# Redesigning a minibinder against a translation initiation inhibitor

The target is a translation initiation inhibitor from leotiomyceta.

Target sequence: MSHLQYKSYPGFGEWNFENFHYSSAVRIAPGEQIQISGQGGWTRDDGKVKENLAEEFAQAFENVNYTIKYAGGKGMSAVYKLAVYYAPVTEEALNETVVNLRKWFPDHRPLLTAIGVEKLAAPGMRFEIEAWAHVE

Starting binder sequence: GKREEALFEEVLADNRKVGKYVNETNDREVIKLDFRLSYRIMQWVFEYRGKDGAEEALEKLLKLAEEIEKEAREVAEEVLAR

Computed backbone of the complex, before any changes:
Amino acid sequence: MSHLQYKSYPGFGEWNFENFHYSSAVRIAPGEQIQISGQGGWTRDDGKVKENLAEEFAQAFENVNYTIKYAGGKGMSAVYKLAVYYAPVTEEALNETVVNLRKWFPDHRPLLTAIGVEKLAAPGMRFEIEAWAHVE
Amino acid sequence: GKREEALFEEVLADNRKVGKYVNETNDREVIKLDFRLSYRIMQWVFEYRGKDGAEEALEKLLKLAEEIEKEAREVAEEVLAR
Repeated sequence: MSHLQYKSYPGFGEWNFENFHYSSAVRIAPGEQIQISGQGGWTRDDGKVKENLAEEFAQAFENVNYTIKYAGGKGMSAVYKLAVYYAPVTEEALNETVVNLRKWFPDHRPLLTAIGVEKLAAPGMRFEIEAWAHVE
Repeated sequence: GKREEALFEEVLADNRKVGKYVNETNDREVIKLDFRLSYRIMQWVFEYRGKDGAEEALEKLLKLAEEIEKEAREVAEEVLAR
């Protein structure tokens, strides 16, 4: 359960909250924050990007959770904002994003920015996630 | 007009039913069906609303919404019976 206050404005904000699993805004209480480098869908020990798209997306979300915990946080439950990057944006990519949002955030809905880019930094990458977390 | 609004409300009613199935099951396939409908609704709003051809596109969207609602309901019933 998130300790932060999430808000979604009427109309399109509520639509996004209900249908795409993200909030319009969050009020941040004083406390520590954990910021992580962008995470792709790579195997953590060798950097190999998953060949299957759904597996790449799932691995990227797993890597966010892992990295936050490695930094001493509670993992995805502490995440209040994500920025995701696609190379390229496709309906399948957007679908897999929402599937993973619903899996990882059952008790709150973080902020989301989703952007298409020409390329990501490592060969084979189709997806990258930035995440911001807050320590109670 | 009135007809466009009525058709759109029918589409939104199906969307709400599928959303309920998502909340009841948290099932990957139901979530994918829900996303497909929500995404097509968003596309209609951005690309067609208020333009020539909007009602025709909405009639096609309503057919899709009905099909997705039926499929999502059947999957959800099967999942909940497990």

All structures and outcomes here are computed predictions, and none has been tested at the bench.

## Variant 1: R28W

R28, on the binder's second helix, forms a salt bridge with target E96 and lies against target V99. Replacing it with tryptophan is computed to be strongly unfavorable. The binder no longer has a reliable placement, perhaps because a rigid, uncharged ring cannot reproduce arginine's reach and charge pairing. The starting design remains the running best.

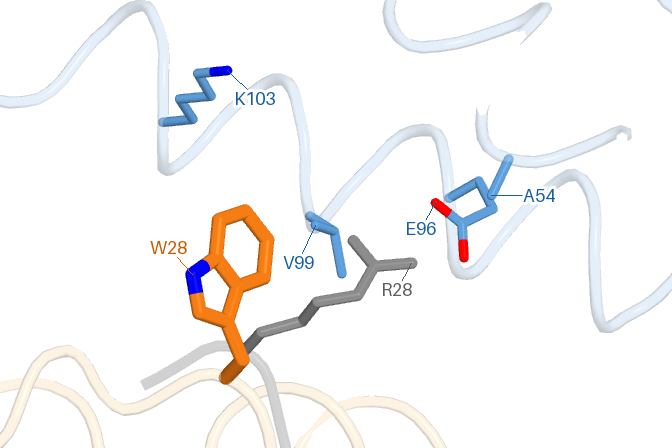
R28W near target E96 and V99, with the old side chain in gray, the new one in orange and target residues in blue. Each close-up shows one of several predicted models, with close polar atoms joined by dashes; a bond that most other predictions lack is treated as absent in the text.

## Variant 2: R28L and Y39H

Leucine replaces the arginine that meets target E96 and V99, and histidine replaces binder Y39, which rests on target E91 and L94. The pair is computed to be strongly unfavorable, and again the binding geometry is uncertain. Losing the salt bridge and putting a smaller, more polar ring beside L94 could both contribute.

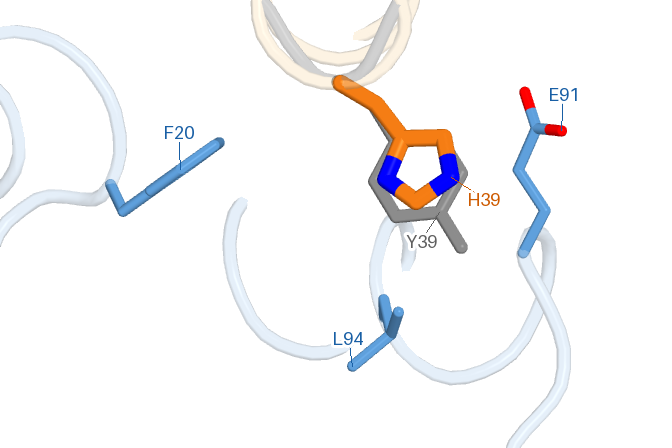
Y39H, overlaid on the earlier design's pose, with target F20, E91 and L94.

## Variant 3: L12V and R28A

This variant shortens two binder side chains: L12, which touches target W15 from the first helix, and R28, the partner of target E96 and V99. It is computed to be unfavorable. Neither new residue keeps a consistent contact. Binder K32 takes over the bridge to E96, but apparently that does not cover the losses.

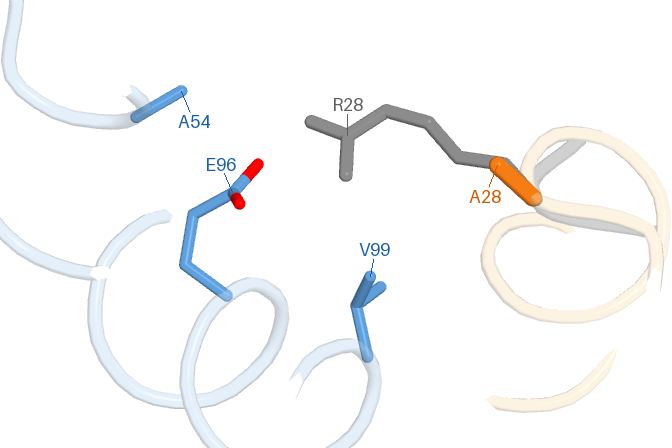
R28A with target A54, E96 and V99.

## Variant 4: D34N

Binder D34, on the second helix, pairs with target R102. Swapping its carboxylate for an amide is computed to be favorable, and D34N enters the running best.

The new asparagine only grazes target N19, while binder N23 gains a hydrogen bond to R102. The arginine may be better served by a partner on the first helix, so a salt bridge in a model is not necessarily worth keeping.

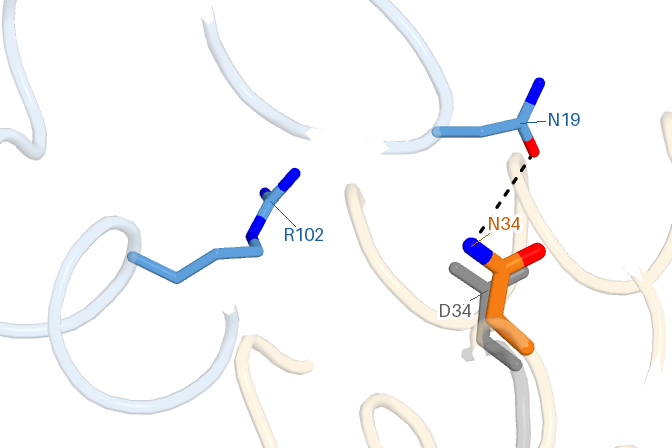
D34N with target N19 and R102.

## Variant 5: G19V and N23D

Both replacements lie on the binder's first helix, where G19 has no regular partner and N23 hydrogen-bonds to target R102. Together they are computed to be favorable, and both are carried forward.

The valine meets target E18, the aspartate bridges target R102 and R109, and binder N26 gains a hydrogen bond to the R102 backbone. Added packing and an acid facing two arginines are both plausible gains, though this variant cannot separate them.

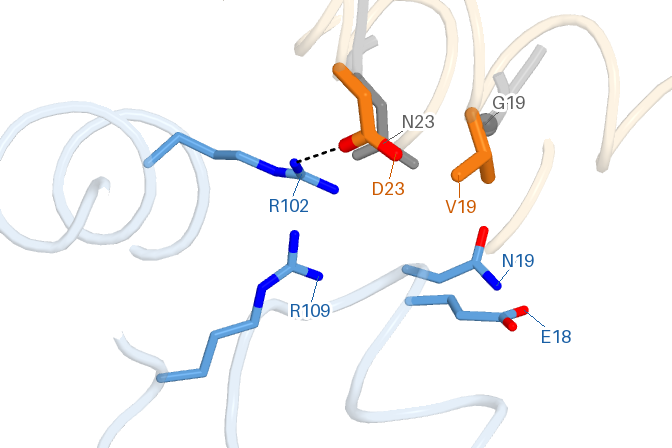
G19V and N23D with target E18, N19, R102 and R109.

## Variant 6: N15Y and R40K

Binder N15 hydrogen-bonds to target N19, and binder R40 forms a salt bridge with target E91. Introducing tyrosine and lysine, respectively, is computed to be highly unfavorable.

The tyrosine keeps a hydrogen bond to N19, but the lysine fails to hold E91, suggesting that charge alone cannot substitute for arginine's length and shape. The links from binder D23 to target R109 and binder F35 to target V98 also disappear. Either replacement could be responsible.

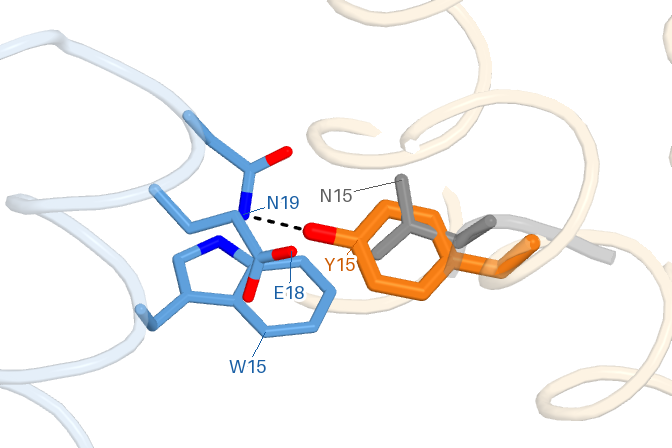
N15Y with target W15, E18 and N19.

## Variant 7: N34E and R40W

In the running best, binder N34 hydrogen-bonds to target N19, while binder R40 pairs with target E91. With glutamate and tryptophan in their places, the variant is computed to be strongly unfavorable. No dependable arrangement of the complex emerges. Restoring a negative charge at 34 and removing the partner of E91 are both suspects.

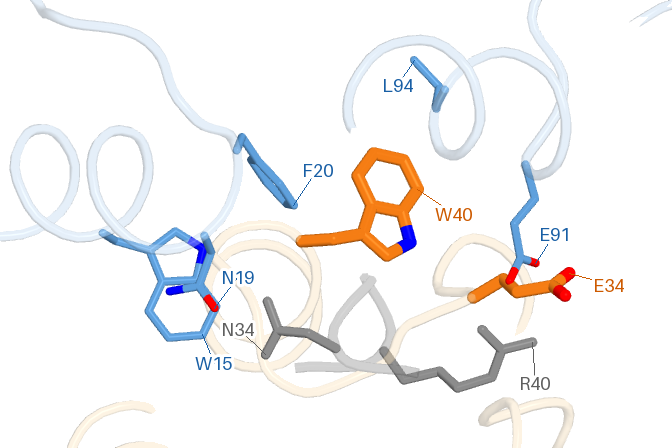
N34E and R40W, overlaid on the earlier design's pose, near target N19, F20 and E91.

## Variant 8: R40I and F46I

Isoleucine replaces both binder R40, the partner of target E91, and binder F46, which brushes target F12. The result is computed to be unfavorable. Neither isoleucine engages the target consistently, and binder F35 and Y39 lose contact with target V98 and E91, respectively. This again suggests that R40 matters, although it has not been changed alone.

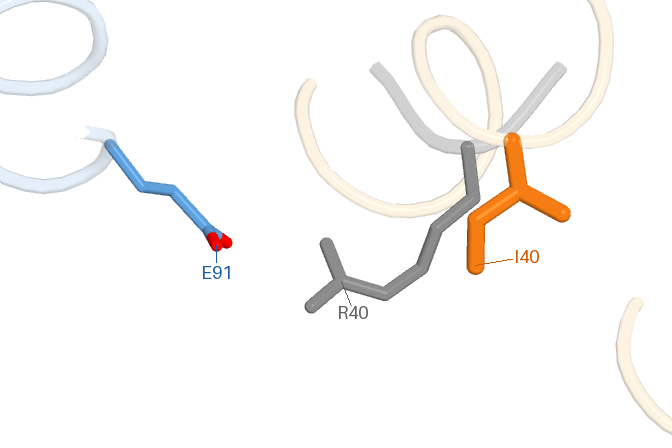
R40I with target E91.

## Variant 9: F35H

Binder F35 sits on the second helix among target F20, L94, N95 and V98. Histidine here is computed to be unfavorable by a wide margin.

It keeps most of those neighbors and even hydrogen-bonds to N95, but no longer reaches V98. This largely hydrophobic patch seems to gain more from a phenyl ring than from an extra polar interaction.

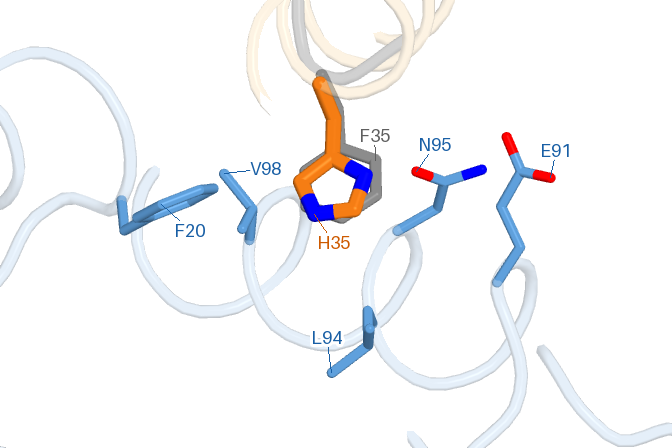
F35H among target F20, E91, L94, N95 and V98.

## Variant 10: V19L

Binder V19 rests against target E18. Lengthening it to leucine is computed to be roughly neutral, so valine stays. Leucine also reaches target N19, but other contacts lapse, including the bridge from binder D23 to target R109. The gains and losses may simply cancel.

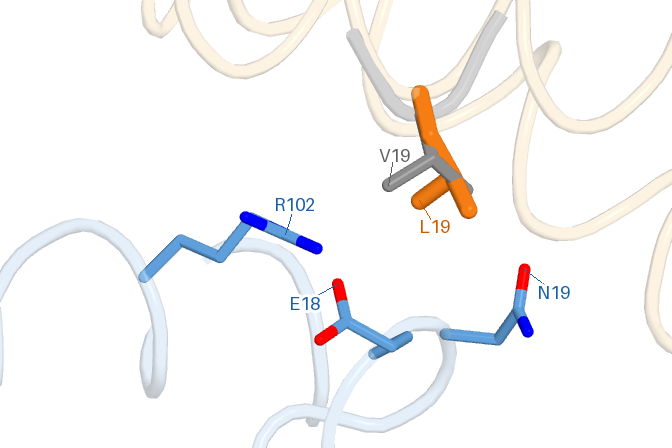
V19L with target E18, N19 and R102.

## Variant 11: E4K and D23E

This variant reverses the charge of binder E4, which has no stable target contact, and lengthens binder D23, which bridges target R102 and R109. It is computed to make little difference and is not kept. The lysine finds no partner, while the glutamate holds only R109. Retaining an acid near the arginines may be sufficient.

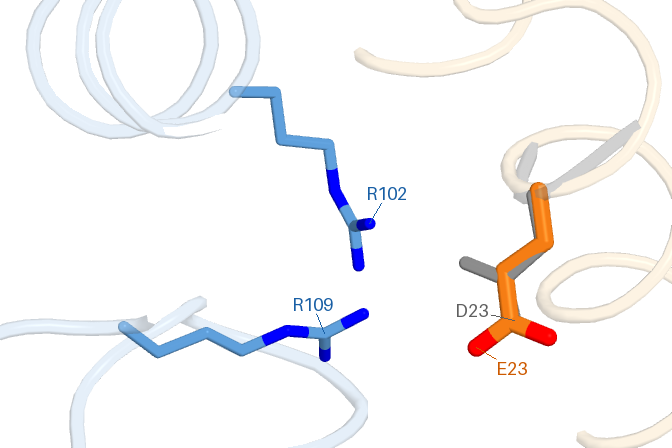
D23E with target R102 and R109.

## Variant 12: N34H and S38A

Binder N34 hydrogen-bonds to target N19, and binder S38, a helical turn away, nestles against target W15, N19 and F20. Histidine and alanine at these positions are computed to be about neutral, leaving the running best unchanged. Histidine preserves the hydrogen bond and alanine still touches N19 and F20, which probably explains the tolerance.

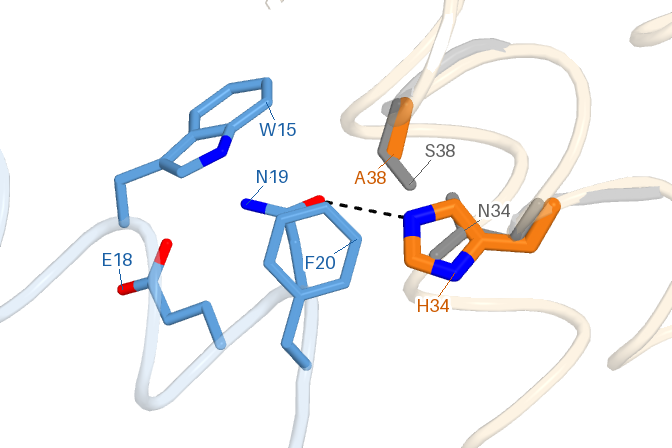
N34H and S38A with target W15, E18, N19 and F20.

## Variant 13: N15S and F35Y

Serine replaces binder N15, a hydrogen-bond partner of target N19, and tyrosine replaces binder F35 amid target F20, L94, N95 and V98. The combination is computed to be strongly unfavorable.

The serine only skims target W15 and N19. The tyrosine keeps the old ring's neighbors, yet binder Y39 and R40 both lose target E91. Accommodating the hydroxyl might shift the second helix, but the missing hydrogen bond at 15 could matter too.

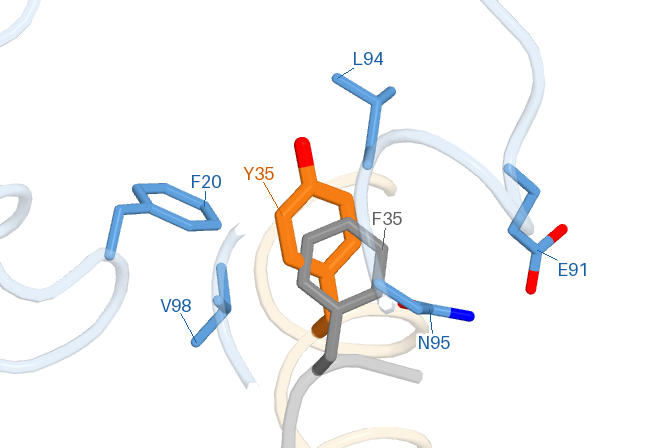
F35Y among target F20, E91, L94, N95 and V98.

## Variant 14: E29K and K32D

Two charges are reversed on the binder's second helix, at E29, which has no lasting target contact, and at K32, which leans on target N95. The exchange is computed to be favorable and becomes the running best.

The aspartate hydrogen-bonds to N95, while the new lysine stays free of the target. Binder N26 loses its bond to the target R102 backbone, and binder I31 loses target V98. A short acceptor may suit N95 better, though an indirect electrostatic contribution from position 29 remains possible.

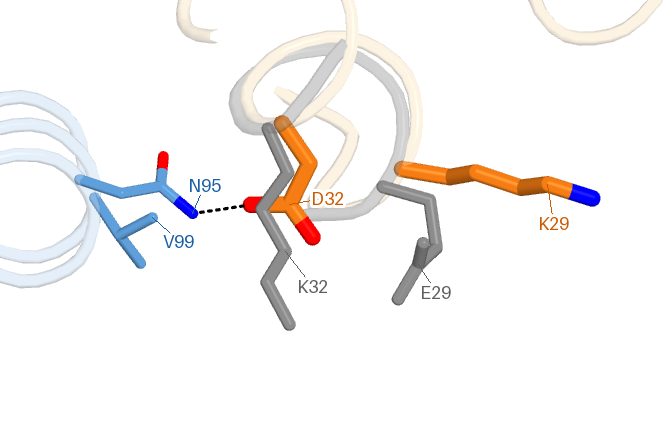
E29K and K32D with target N95 and V99.

## Variant 15: D23E

Binder D23, the partner of target R102 and R109, now becomes glutamate with no accompanying replacement. The change is computed to be essentially neutral, and aspartate stays. Both salt bridges survive, although binder V19 slips off target E18. Charge appears to matter more than length here.

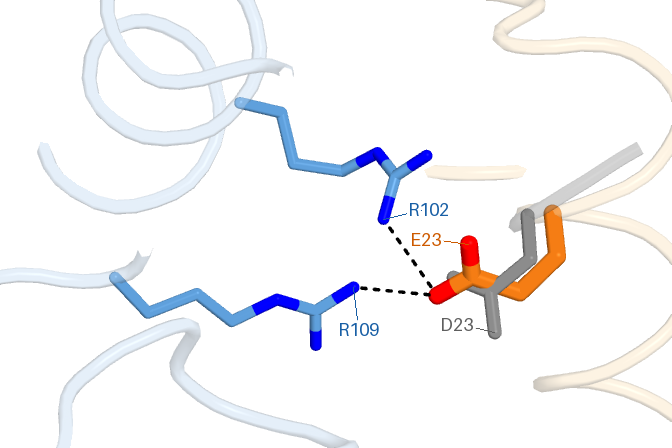
D23E beside target R102 and R109.

## Variant 16: N34K

Lysine takes the place of binder N34, which hydrogen-bonds to target N19. This single replacement is computed to be highly unfavorable.

The lysine bonds to the N19 backbone, but on the binder's first helix N15 loses its hydrogen bond to target W15, V19 leaves target E18, and D23 releases target R109. A long cation near target R102 may unsettle that whole side of the interface.

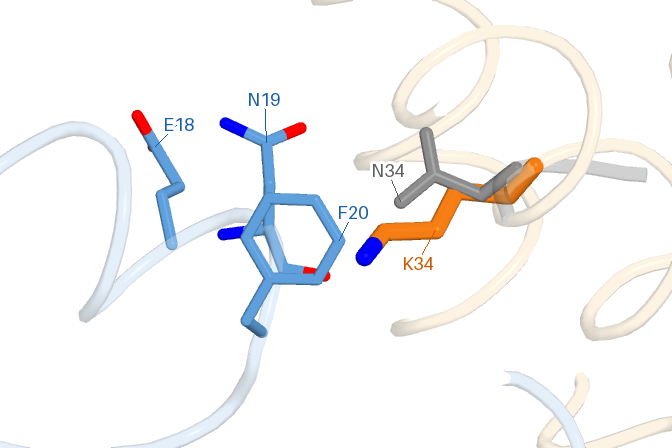
N34K with target E18, N19 and F20.

## Variant 17: N26K and D32K

Binder N26, in the loop between the helices, lightly touches target R102, and binder D32 hydrogen-bonds to target N95. Making both lysine is computed to be unfavorable.

Binder K26 finds no regular partner, whereas K32 lies along target N95 and V99 and bridges to target E96. Several contacts elsewhere fade, including the hydrogen bond from binder N15 to target W15. Those losses, or extra positive charge near R102, may outweigh the new bridge.

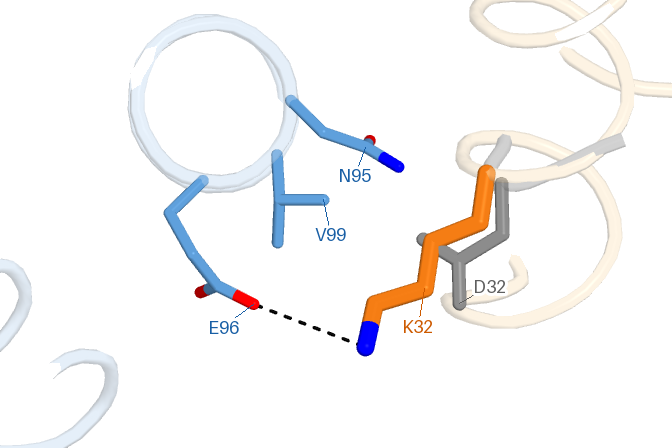
D32K with target N95, E96 and V99.

## Variant 18: V19R and Y39H

Arginine replaces binder V19 beside target E18, and histidine replaces binder Y39 over target E91 and L94. The variant is computed to be strongly unfavorable.

The arginine forms a salt bridge with E18, but the histidine makes only glancing contacts, and binder D23 and I31 lose target R109 and V99, respectively. Both variants containing Y39H fare badly, which points to lost tyrosine packing without isolating it.

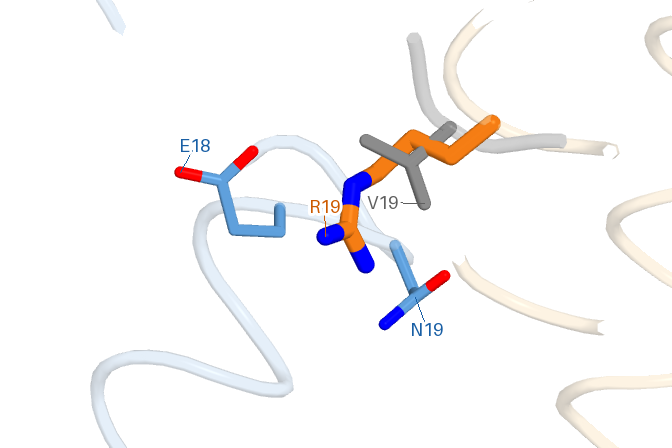
V19R with target E18 and N19.

## Variant 19: V22A and S38Q

Binder V22 lies against target R102, while binder S38 fits among target W15, N19 and F20 and hydrogen-bonds to N19. Shrinking the first and enlarging the second is computed to be unfavorable.

The alanine scarcely reaches R102. The glutamine loses the hydrogen bond, and both it and binder M42 lose F20. Thinner packing at 22 and crowding at 38 are each plausible causes.

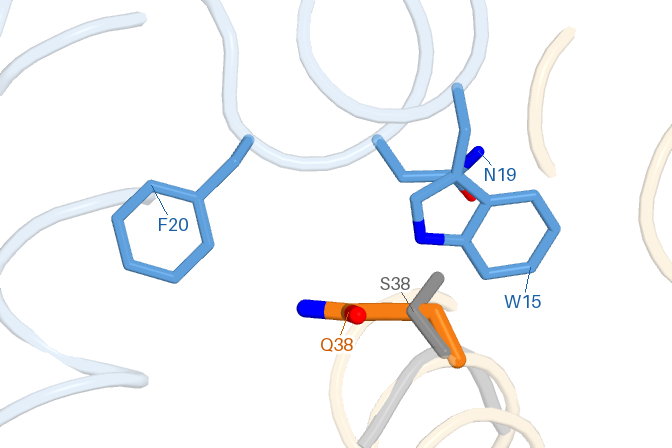
S38Q with target W15, N19 and F20.

## The final design and what the target wants

The overall best is variant 14, which carries G19V, N23D, E29K, K32D and D34N. It is computed to be far more favorable than the start, with a confidently predicted interface.

Final binder sequence: GKREEALFEEVLADNRKVVKYVDETNDRKVIDLNFRLSYRIMQWVFEYRGKDGAEEALEKLLKLAEEIEKEAREVAEEVLAR

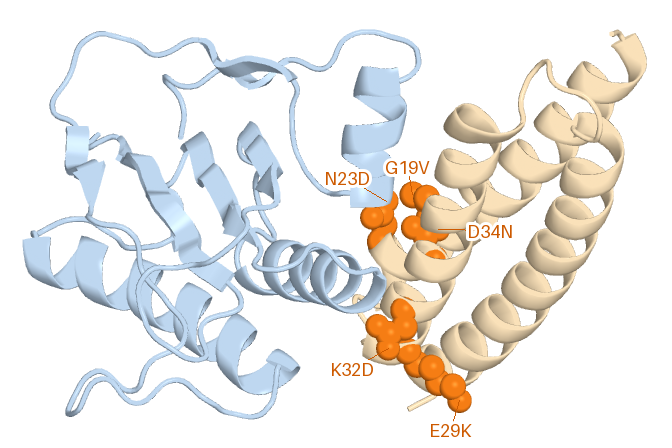
The final complex, with the target in pale blue, the binder in pale orange and side chains that differ from the start as orange spheres.

The predictions favor a nonpolar center on the binder's second helix: phenylalanine at 35 against target F20, L94 and V98, and probably tyrosine at 39 against target E91 and L94. Binder I31 covers target V99 and R102, while binder I41, M42 and F46 meet the aromatic patch of target F12, W15 and F20.

Around that center, they favor complementary charges: binder arginines at 28 and 40 for target E96 and E91, and either acid at 23 for target R102 and R109. Target N19 is best surrounded by uncharged binder residues, with asparagine at 15, asparagine or histidine at 34, and a small side chain at 38. Valine or leucine at 19, valine at 22 and aspartate at 32, introduced together with lysine at 29, complete the favored binder surface.

The clearest things to avoid are tryptophan at 28, lysine at 34 and histidine at 35, each predicted to be very costly alone. Paired replacements also argue, less directly, against giving up binder R40 or Y39, adding a hydroxyl at 35, or enlarging 38. A new hydrogen bond or salt bridge is best judged alongside the contacts lost elsewhere.